The surface covered by this 63-residue minibinder lay mainly on the β-strands of an SRPBCC family protein from Alphaproteobacteria, where nonpolar side chains and threonines sat among acidic and basic residues. Binding was never measured, and every structure and effect described here came from a structure prediction model.

Target sequence: MNEFATLLEPGTVRLERMLPASIDTVWLYLTDSEKRGTWLGRGEMELHLGGKVEHLFDHATLSATPEDVPEKYKKYDCTTELLGTITAIDPPRLLAYTWNEGEAPDSEVMFELEPKGDMTLLTITHRKLPNRETIIGVSAGWHVHVGIMIQVLEGKNPPPFWGAFMPMEAEYEKRLP

Starting binder sequence: MEELRRRLAEVATMTVISPLSENTYKLILRDRRGRPRFLDFEGSEEEFIAAARRLVDEVRAAQ

Modelled complex:
């Protein structure tokens, strides 16, 4: 299985990852504020079409291991809020909502879950990304965040976020056209 | 609409139709080869159904 995100078409990336948990557990980690806060960002989510989605990112809290945030990313070393609106939902197998990368128009992320024995195949499709710089950052972001989720699901302490993100961003700079 | 859902089931393992507003519709499907397809549509429900039928035909032809 290719663990790296790929460009499906202009503005669209897809990441696939096998998760060591049941589909219902993974759904909880996508939708519950506390569970989602362990790997991505906490916040309320109104689980219906048109519902509000809140992410409060605090990357320093994702690992128990402290780190010095690289200078390039110091402006993100704080709680960052992202708001969205649910555009598709079919529990427990599909969730999509709008995603703002700081500039309009919004992009959109879709999560698909498929049971595979005791595990779950997660597919993330992120569409309407405006430029190559954003595509690289989003790809590296999902790669690292999903890696953190896997560690959390296994009861392990994930690595510090920025130390994992910086080399991954460089890797995607090389991989993506 | 029910006819559209029946046609979608012929070509897709998963479909979701989202009426986002009176004039905004979204269709997501996963074809039988596992590829996602998207239709983001602005227009009436009748116009959406026509556009979605064209997508069904494209998916069927590609399979």
């Amino acid at each position: 299985m290719n663990e790296f995100a790929t460009l499906l078409e202009p503005g669209t990336v897809r990441l696939e990852r096998m998760l060591p948990a049941s589909i219902d557990t993974v759904w909880l980690y996508l939708t519950d504020s506390e569970k989602r806060g362990t790997w991505l960002g906490r916040g309320e989510m109104e689980l219906h079409l048109g519902g509000k989605v809140e992410h409060l990112f605090d990357h320093a809290t994702l690992s128990a291991t402290p780190e010095d945030v690289p200078e390039k990313y110091k402006k993100y070393d704080c709680t960052t809020e992202l708001l969205g609106t649910i555009t598709a939902i079919d529990p427990p197998r599909l969730l999509a909502y709008t995603w703002n990368e700081g500039e309009a128009p919004d992009s959109e992320v879709m999560f698909e879950l498929e049971p595979k024995g005791d595990m779950t195949l997660l597919t993330i499709t992120h569409r309407k990304l405006p430029n190559r710089e954003t595509i690289i950052g989003v790809s590296a972001g999902w790669h690292v965040h999903v890696g953190i989720m896997i560690q959390v699901l296994e009861g392990k302490n994930p690595p510090p976020f920025w130390g994992a993100f910086m080399p991954m961003e460089a890797e995607y700079e090389k991989r993506l056209p | 609409m029910e006819e559209l859902r029946r046609r979608l089931a012929e070509v897709a393992t998963m479909t979701v139709i989202s009426p986002l507003s009176e004039n905004t519709y979204k269709l997501i499907l996963r074809d039988r080869r596992g590829r996602p397809r998207f239709l983001d549509f602005e227009g009436s429900e009748e116009e959406f159904i026509a556009a979605a039928r064209r997508l069904v035909d494209e998916v069927r032809a590609a399979q």

The starting binder met the target through three strands. Met14, Ser18, Pro19 and Leu20 on the first lay along target Leu94, Leu49 and Thr87. Lys26, Ile28 and Arg30 on the second, and Phe38 and Asp40 on the third, extended the interface across target Glu108, Met110, Glu112, Thr125 and Arg127. All mutations were in the binder, and each mutant was compared with its parent, the best design up to that point.

## Mutant 1

Binding with p.Met14Arg was predicted to improve. Methionine had rested against target Leu94, whereas arginine formed a salt bridge with target Glu112 and a hydrogen bond to the Leu113 backbone. Binder Val16 also came into contact with target Leu94. These gains apparently outweighed the like charge of nearby target Arg93, and the mutant became the parent.

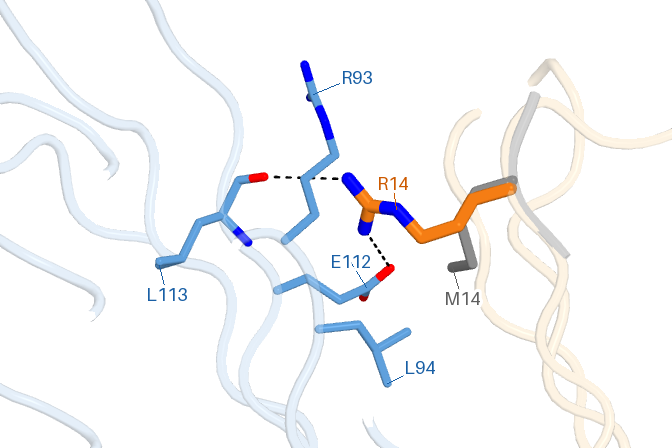
The p.Met14Arg site near target Arg93, Leu94, Glu112 and Leu113, with the old side chain in gray, the new one in orange and target residues in blue. The close-ups each come from a single predicted structure, whose polar contacts are dashed; the text goes by what most predictions agree on, which may be fewer bonds.

## Mutant 2

The p.Arg14Trp variant showed poorer predicted binding. Tryptophan lay against target Arg93, Leu94 and Glu112 and hydrogen-bonded to Glu112, but gave up the salt bridge and the bond to the Leu113 backbone. In this background, the added packing seemingly did not repay those losses, and Arg14 was kept.

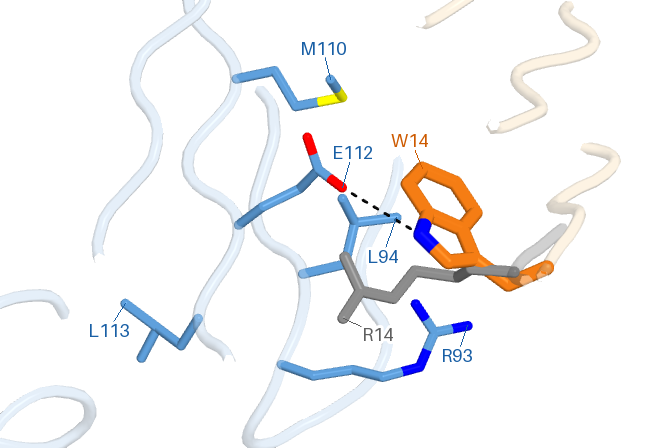
The p.Arg14Trp site with target Arg93, Leu94, Met110, Glu112 and Leu113.

## Mutant 3

The binder was altered by p.Lys26Leu, and its modelled grip on the target was thereby tightened greatly. On the second strand, lysine had touched target Thr87 and paired with Glu108, but had also placed a positive charge near Arg127. Leucine retained only the Thr87 contact. Relief of that repulsion, with a compact nonpolar group against the threonine, was probably worth more than the lost salt bridge. This mutant became the parent.

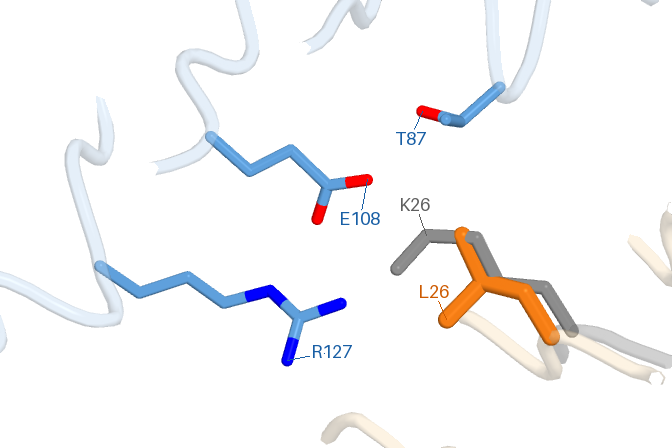
The p.Lys26Leu site with target Thr87, Glu108 and Arg127.

## Mutant 4

When the binder took on p.Phe38Pro, its predicted engagement with the target was severely impaired. The phenylalanine had spanned target Met110, Thr125 and Arg127, and the mutant could not be placed reliably on the target. Proline removed the aromatic ring and, lacking a backbone amide hydrogen, may also have disrupted the third strand. It was discarded.

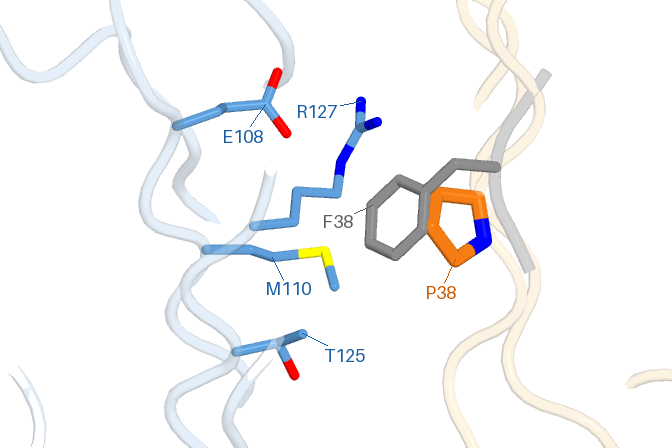
The p.Phe38Pro site with target Glu108, Met110, Thr125 and Arg127.

## Mutant 5

The computed outcome of p.Ile49Val was an essentially unchanged complex. Neither side chain, in the binder's second helix, made lasting contact with the target. A hydrogen bond from binder Arg14 to the target Leu113 backbone reappeared without evident benefit, and the parent was retained.

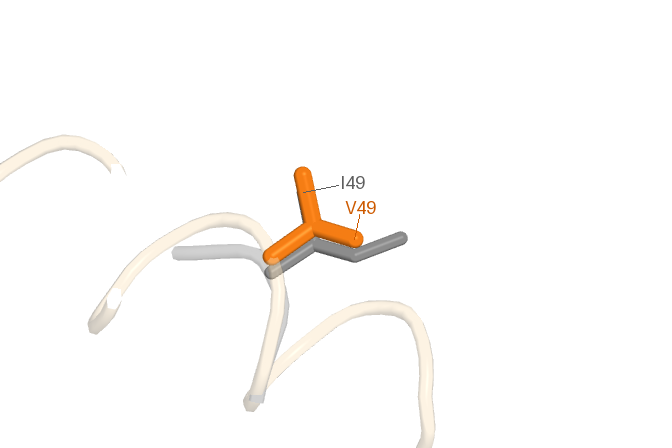
The p.Ile49Val site, with no target residue close enough to be drawn.

## Mutant 6

Binding with p.Leu26Phe was predicted to worsen sharply. Leucine had touched only target Thr87, while the ring also reached Ala88, Glu108 and Arg127. Elsewhere, binder Ile28 gained contact with target Leu94, and binder Pro19 lost target Leu49. The larger side chain probably crowded the site and shifted the strands, so Leu26 stayed.

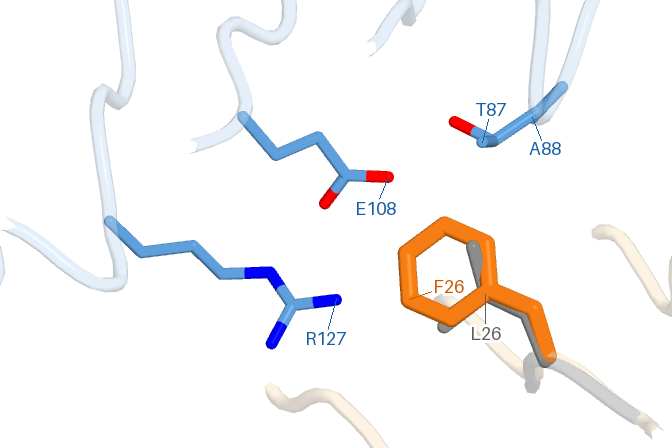
The p.Leu26Phe site with target Thr87, Ala88, Glu108 and Arg127.

## Mutant 7

The p.Arg30His variant showed weaker binding in the model. Histidine touched and hydrogen-bonded to target Glu112, and avoided the like-charge approach of binder Arg30 to target Arg14. However, the backbone of binder Gly34 lost its hydrogen bond to that target arginine. This loss, or the removal of a long cation from beside Glu112, may have been responsible. The mutation was dropped.

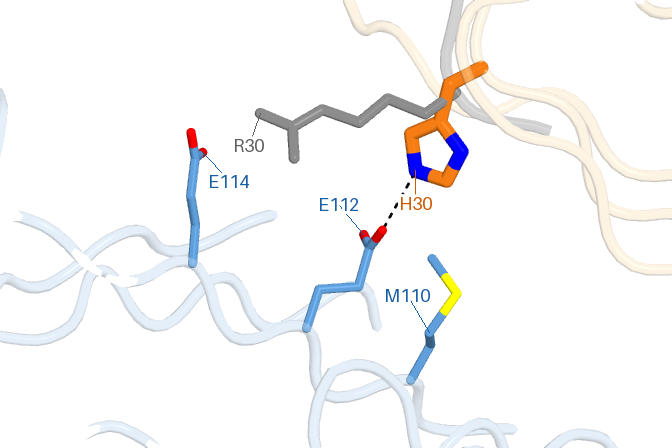
The p.Arg30His site with target Met110, Glu112 and Glu114.

## Mutant 8

The binder was altered by p.Ser18Tyr + p.Leu26Ile + p.Arg35Lys + p.Asp40Asn, which greatly loosened its predicted grip. No dependable binding arrangement emerged. In the parent, Ser18 had touched target Leu49 and hydrogen-bonded to the Thr87 backbone, while Leu26 lay against Thr87. Binder Arg35 had engaged target Glu9 and the Leu8 backbone, and binder Asp40 had paired with target Arg127 and Lys128. Added bulk at position 18 and lost charge at position 40 were plausible causes, but no mutation was isolated. The set was discarded.

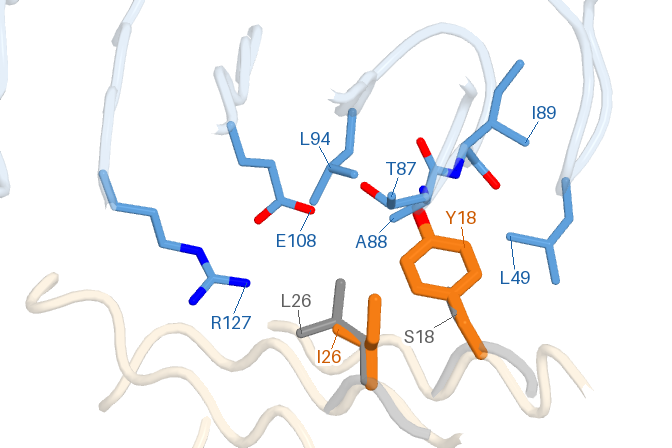
The p.Ser18Tyr and p.Leu26Ile sites, with the mutant laid onto the parent's pose, near target Leu49, Thr87, Ala88, Glu108 and Arg127.

## Mutant 9

Once the binder took on p.Arg7Gln + p.Arg14Trp + p.Val16Ala + p.Pro19His, its expected engagement with the target was enhanced. Trp14 replaced the salt bridge to target Glu112 with a hydrogen bond, lay against Leu94 and Glu112, and removed the like charge near Arg93. Ala16 grazed target Leu94, where valine had grazed both Ala88 and Leu94. His19 only brushed target Leu49, which proline had met more fully, and position 7 in the first helix remained out of steady contact.

Tryptophan alone had fared worse in mutant 2, so its value may have depended on context, such as the smaller neighbor at position 16. No single mutation could be credited, and all four passed into the new parent.

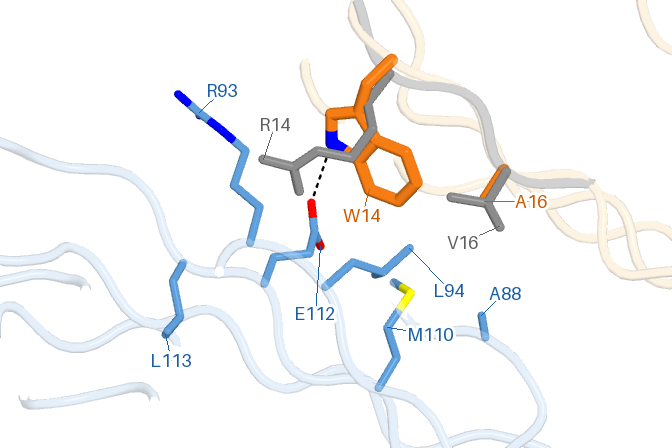
The p.Arg14Trp and p.Val16Ala sites with target Ala88, Arg93, Leu94 and Glu112.

## Mutant 10

Repeated in the new parent, p.Ile49Val left the modelled complex about as stable as before. This helical position again had no persistent contact with the target, and isoleucine was kept.

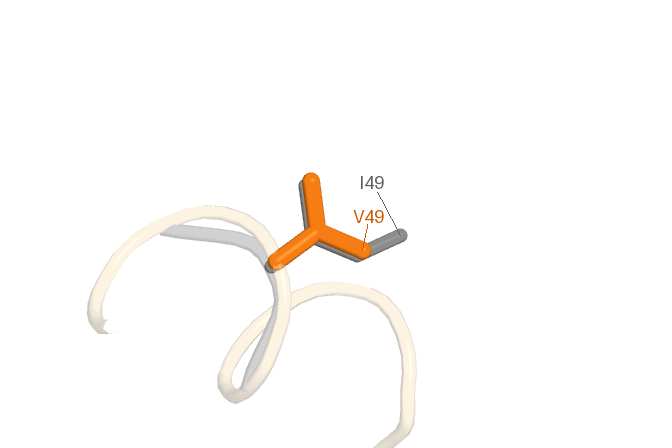
The p.Ile49Val site, again with no target residue within drawing range.

## Mutant 11

Binding with p.Pro36Tyr was computed to worsen. Proline, on the third strand, had rested on target Leu8. Tyrosine instead met target Met110, Glu112 and Thr123 and hydrogen-bonded to Glu112. Binder Arg30 gained a salt bridge to target Glu114 and moved clear of target Arg14, but binder Arg35 lost its links to target Glu9 and the Leu8 backbone. Releasing this edge of the interface probably cost more than the new contacts returned, and Pro36 stayed.

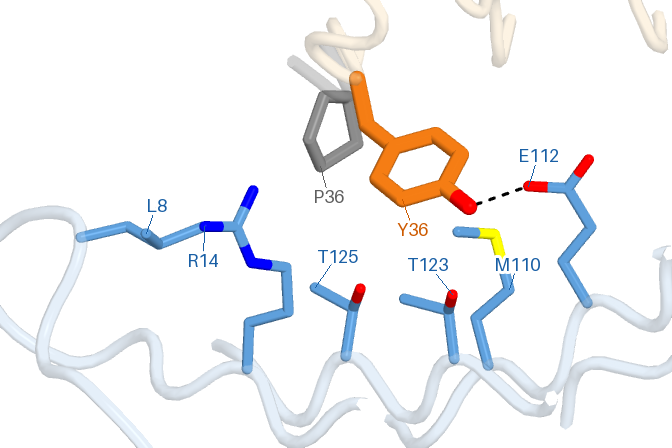
The p.Pro36Tyr site with target Leu8, Arg14, Met110, Glu112 and Thr123.

## Mutant 12

The p.Ala16Leu + p.Ser18Pro + p.Leu20Phe + p.Val59Ile variant showed far poorer predicted binding. Its position on the target could not be modelled with confidence. In the parent, Ala16 had skimmed target Leu94, Ser18 and Leu20 had held target Leu49 and Thr87, and helical Val59 had made no steady contact. Proline could have distorted the first strand and broken the bond to the Thr87 backbone, while larger neighbors could have added crowding. These effects were not separable, and none of the mutations was kept.

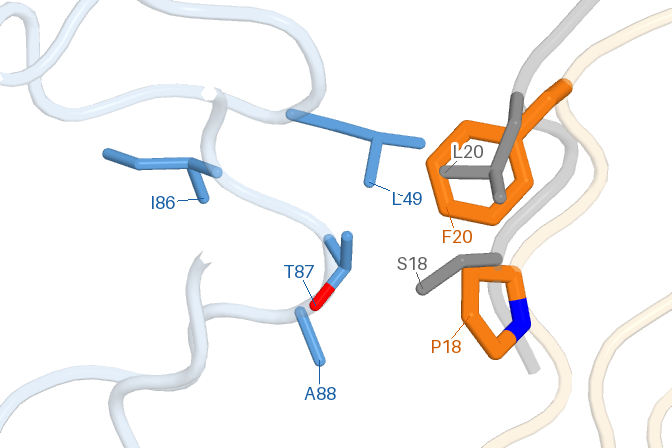
The p.Leu20Phe and p.Ser18Pro sites with target Leu49, Ile86, Thr87 and Ala88.

## Mutant 13

The binder was altered by p.Ala62Arg, and its predicted grip stayed much as it was. Near the end of the second helix, neither alanine nor arginine found a stable partner on the target. The parent was retained.

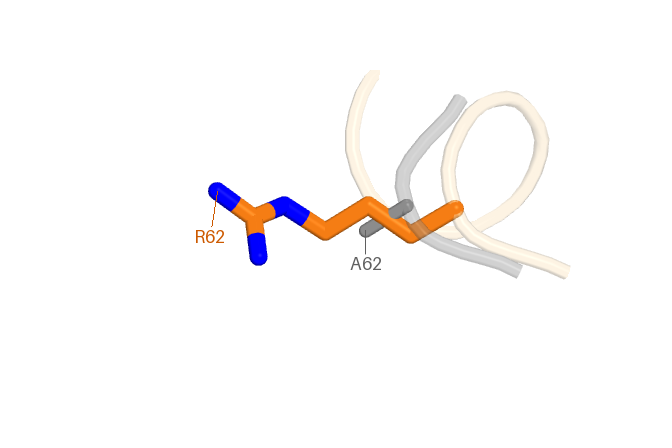
The p.Ala62Arg site, with no target residue near enough to show.

## Mutant 14

When the binder took on p.Arg32Phe, its modelled engagement was largely preserved. This loop position held no lasting contact as either a cation or an aromatic ring, and the mutation was not carried forward.

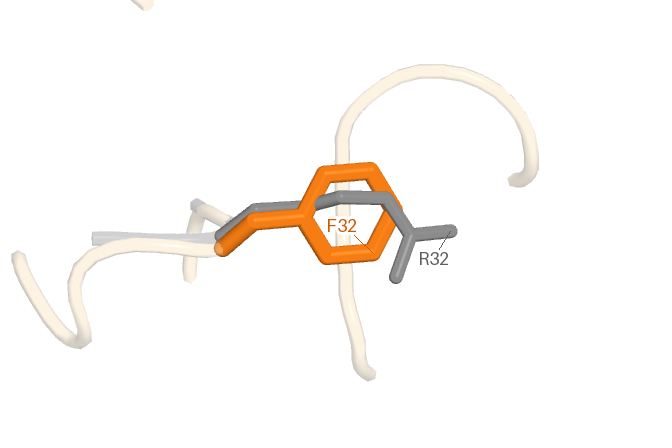
The p.Arg32Phe site, with no target residue close enough to appear.

## Mutant 15

The predicted outcome of p.Asp57Glu was a complex of about the same stability. The mutation lengthened an acidic side chain in the second helix without bringing it into steady contact with the target. Asp57 was kept.

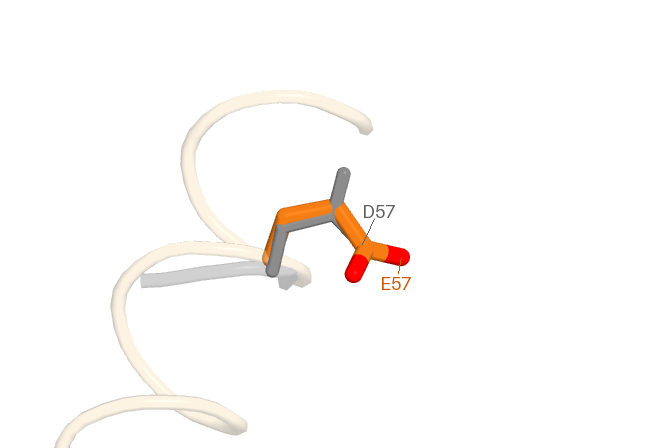
The p.Asp57Glu site, with no target residue in drawing range.

## Mutant 16

Binding with p.Asp40Glu was predicted to worsen greatly. Like aspartate, glutamate formed salt bridges with target Arg127 and Lys128, but its extra methylene brought the carboxylate close to target Glu108. The resulting repulsion was a likely cause, suggesting that reach mattered here as well as charge. Asp40 was retained.

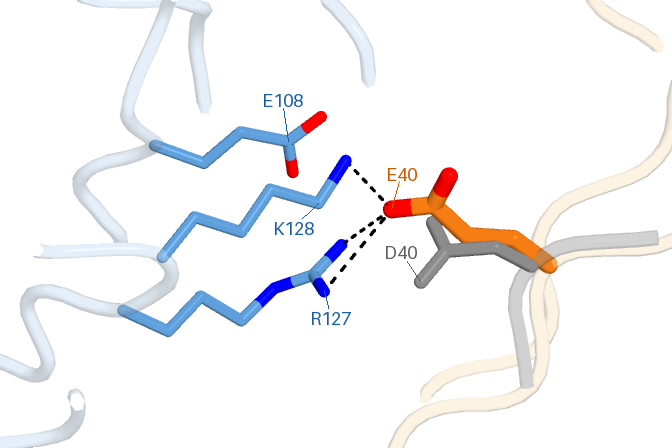
The p.Asp40Glu site with target Glu108, Arg127 and Lys128.

## Mutant 17

The p.Arg30Lys variant showed essentially unchanged predicted binding. Lysine kept the salt bridge to target Glu112, lay against that residue and no longer approached target Arg14. Taken with the histidine result, this suggested that either long cation suited the position. The parent was not replaced.

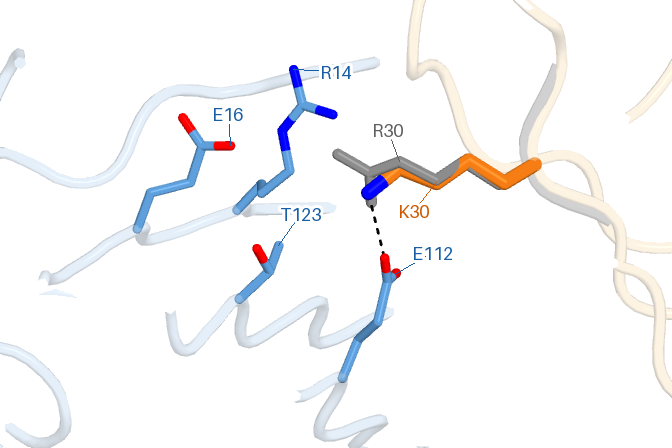
The p.Arg30Lys site with target Arg14, Glu16, Glu112 and Thr123.

## Final design and target preferences

Mutant 9 was the best design overall, with a confidently modelled interface and far better predicted binding than the starting binder. It differed from that binder by p.Arg7Gln + p.Met14Trp + p.Val16Ala + p.Pro19His + p.Lys26Leu.

Final binder sequence: MEELRRQLAEVATWTAISHLSENTYLLILRDRRGRPRFLDFEGSEEEFIAAARRLVDEVRAAQ

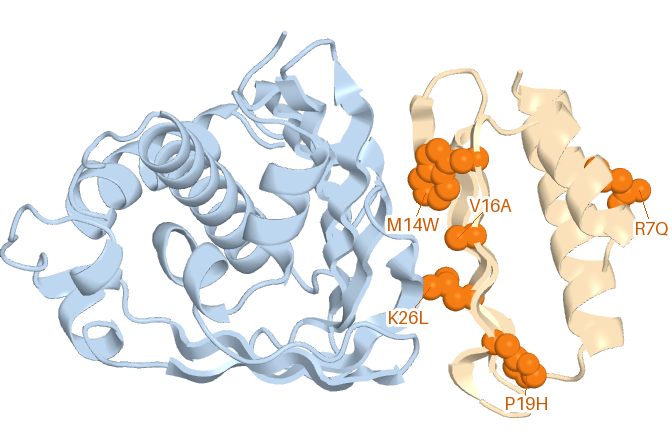
The whole final complex, with the target in pale blue, the binder in pale orange and side chains that differ from the start as orange spheres.

The predictions favored a compact nonpolar side chain at binder position 26 against target Thr87, with leucine far ahead of lysine or phenylalanine. They also favored a short acid at position 40 for target Arg127 and Lys128, and arginine or lysine at position 30 beside target Glu112. At position 14, arginine was preferred to methionine, while tryptophan against target Leu94 and Glu112 was favored only together with other mutations.

The favored design also retained Ser18 and Leu20 at target Leu49 and Thr87, Ile28 on target Met110, and Phe38 across target Met110, Thr125 and Arg127. Binder Gly34, Arg35 and Pro36 secured the edge formed by target Arg14, Glu9 and Leu8. The models argued against proline at position 38, aromatic bulk at 26 or 36, histidine at 30 and an acid at 40 long enough to approach target Glu108. Single mutations at helix and loop positions outside the interface made little predicted difference.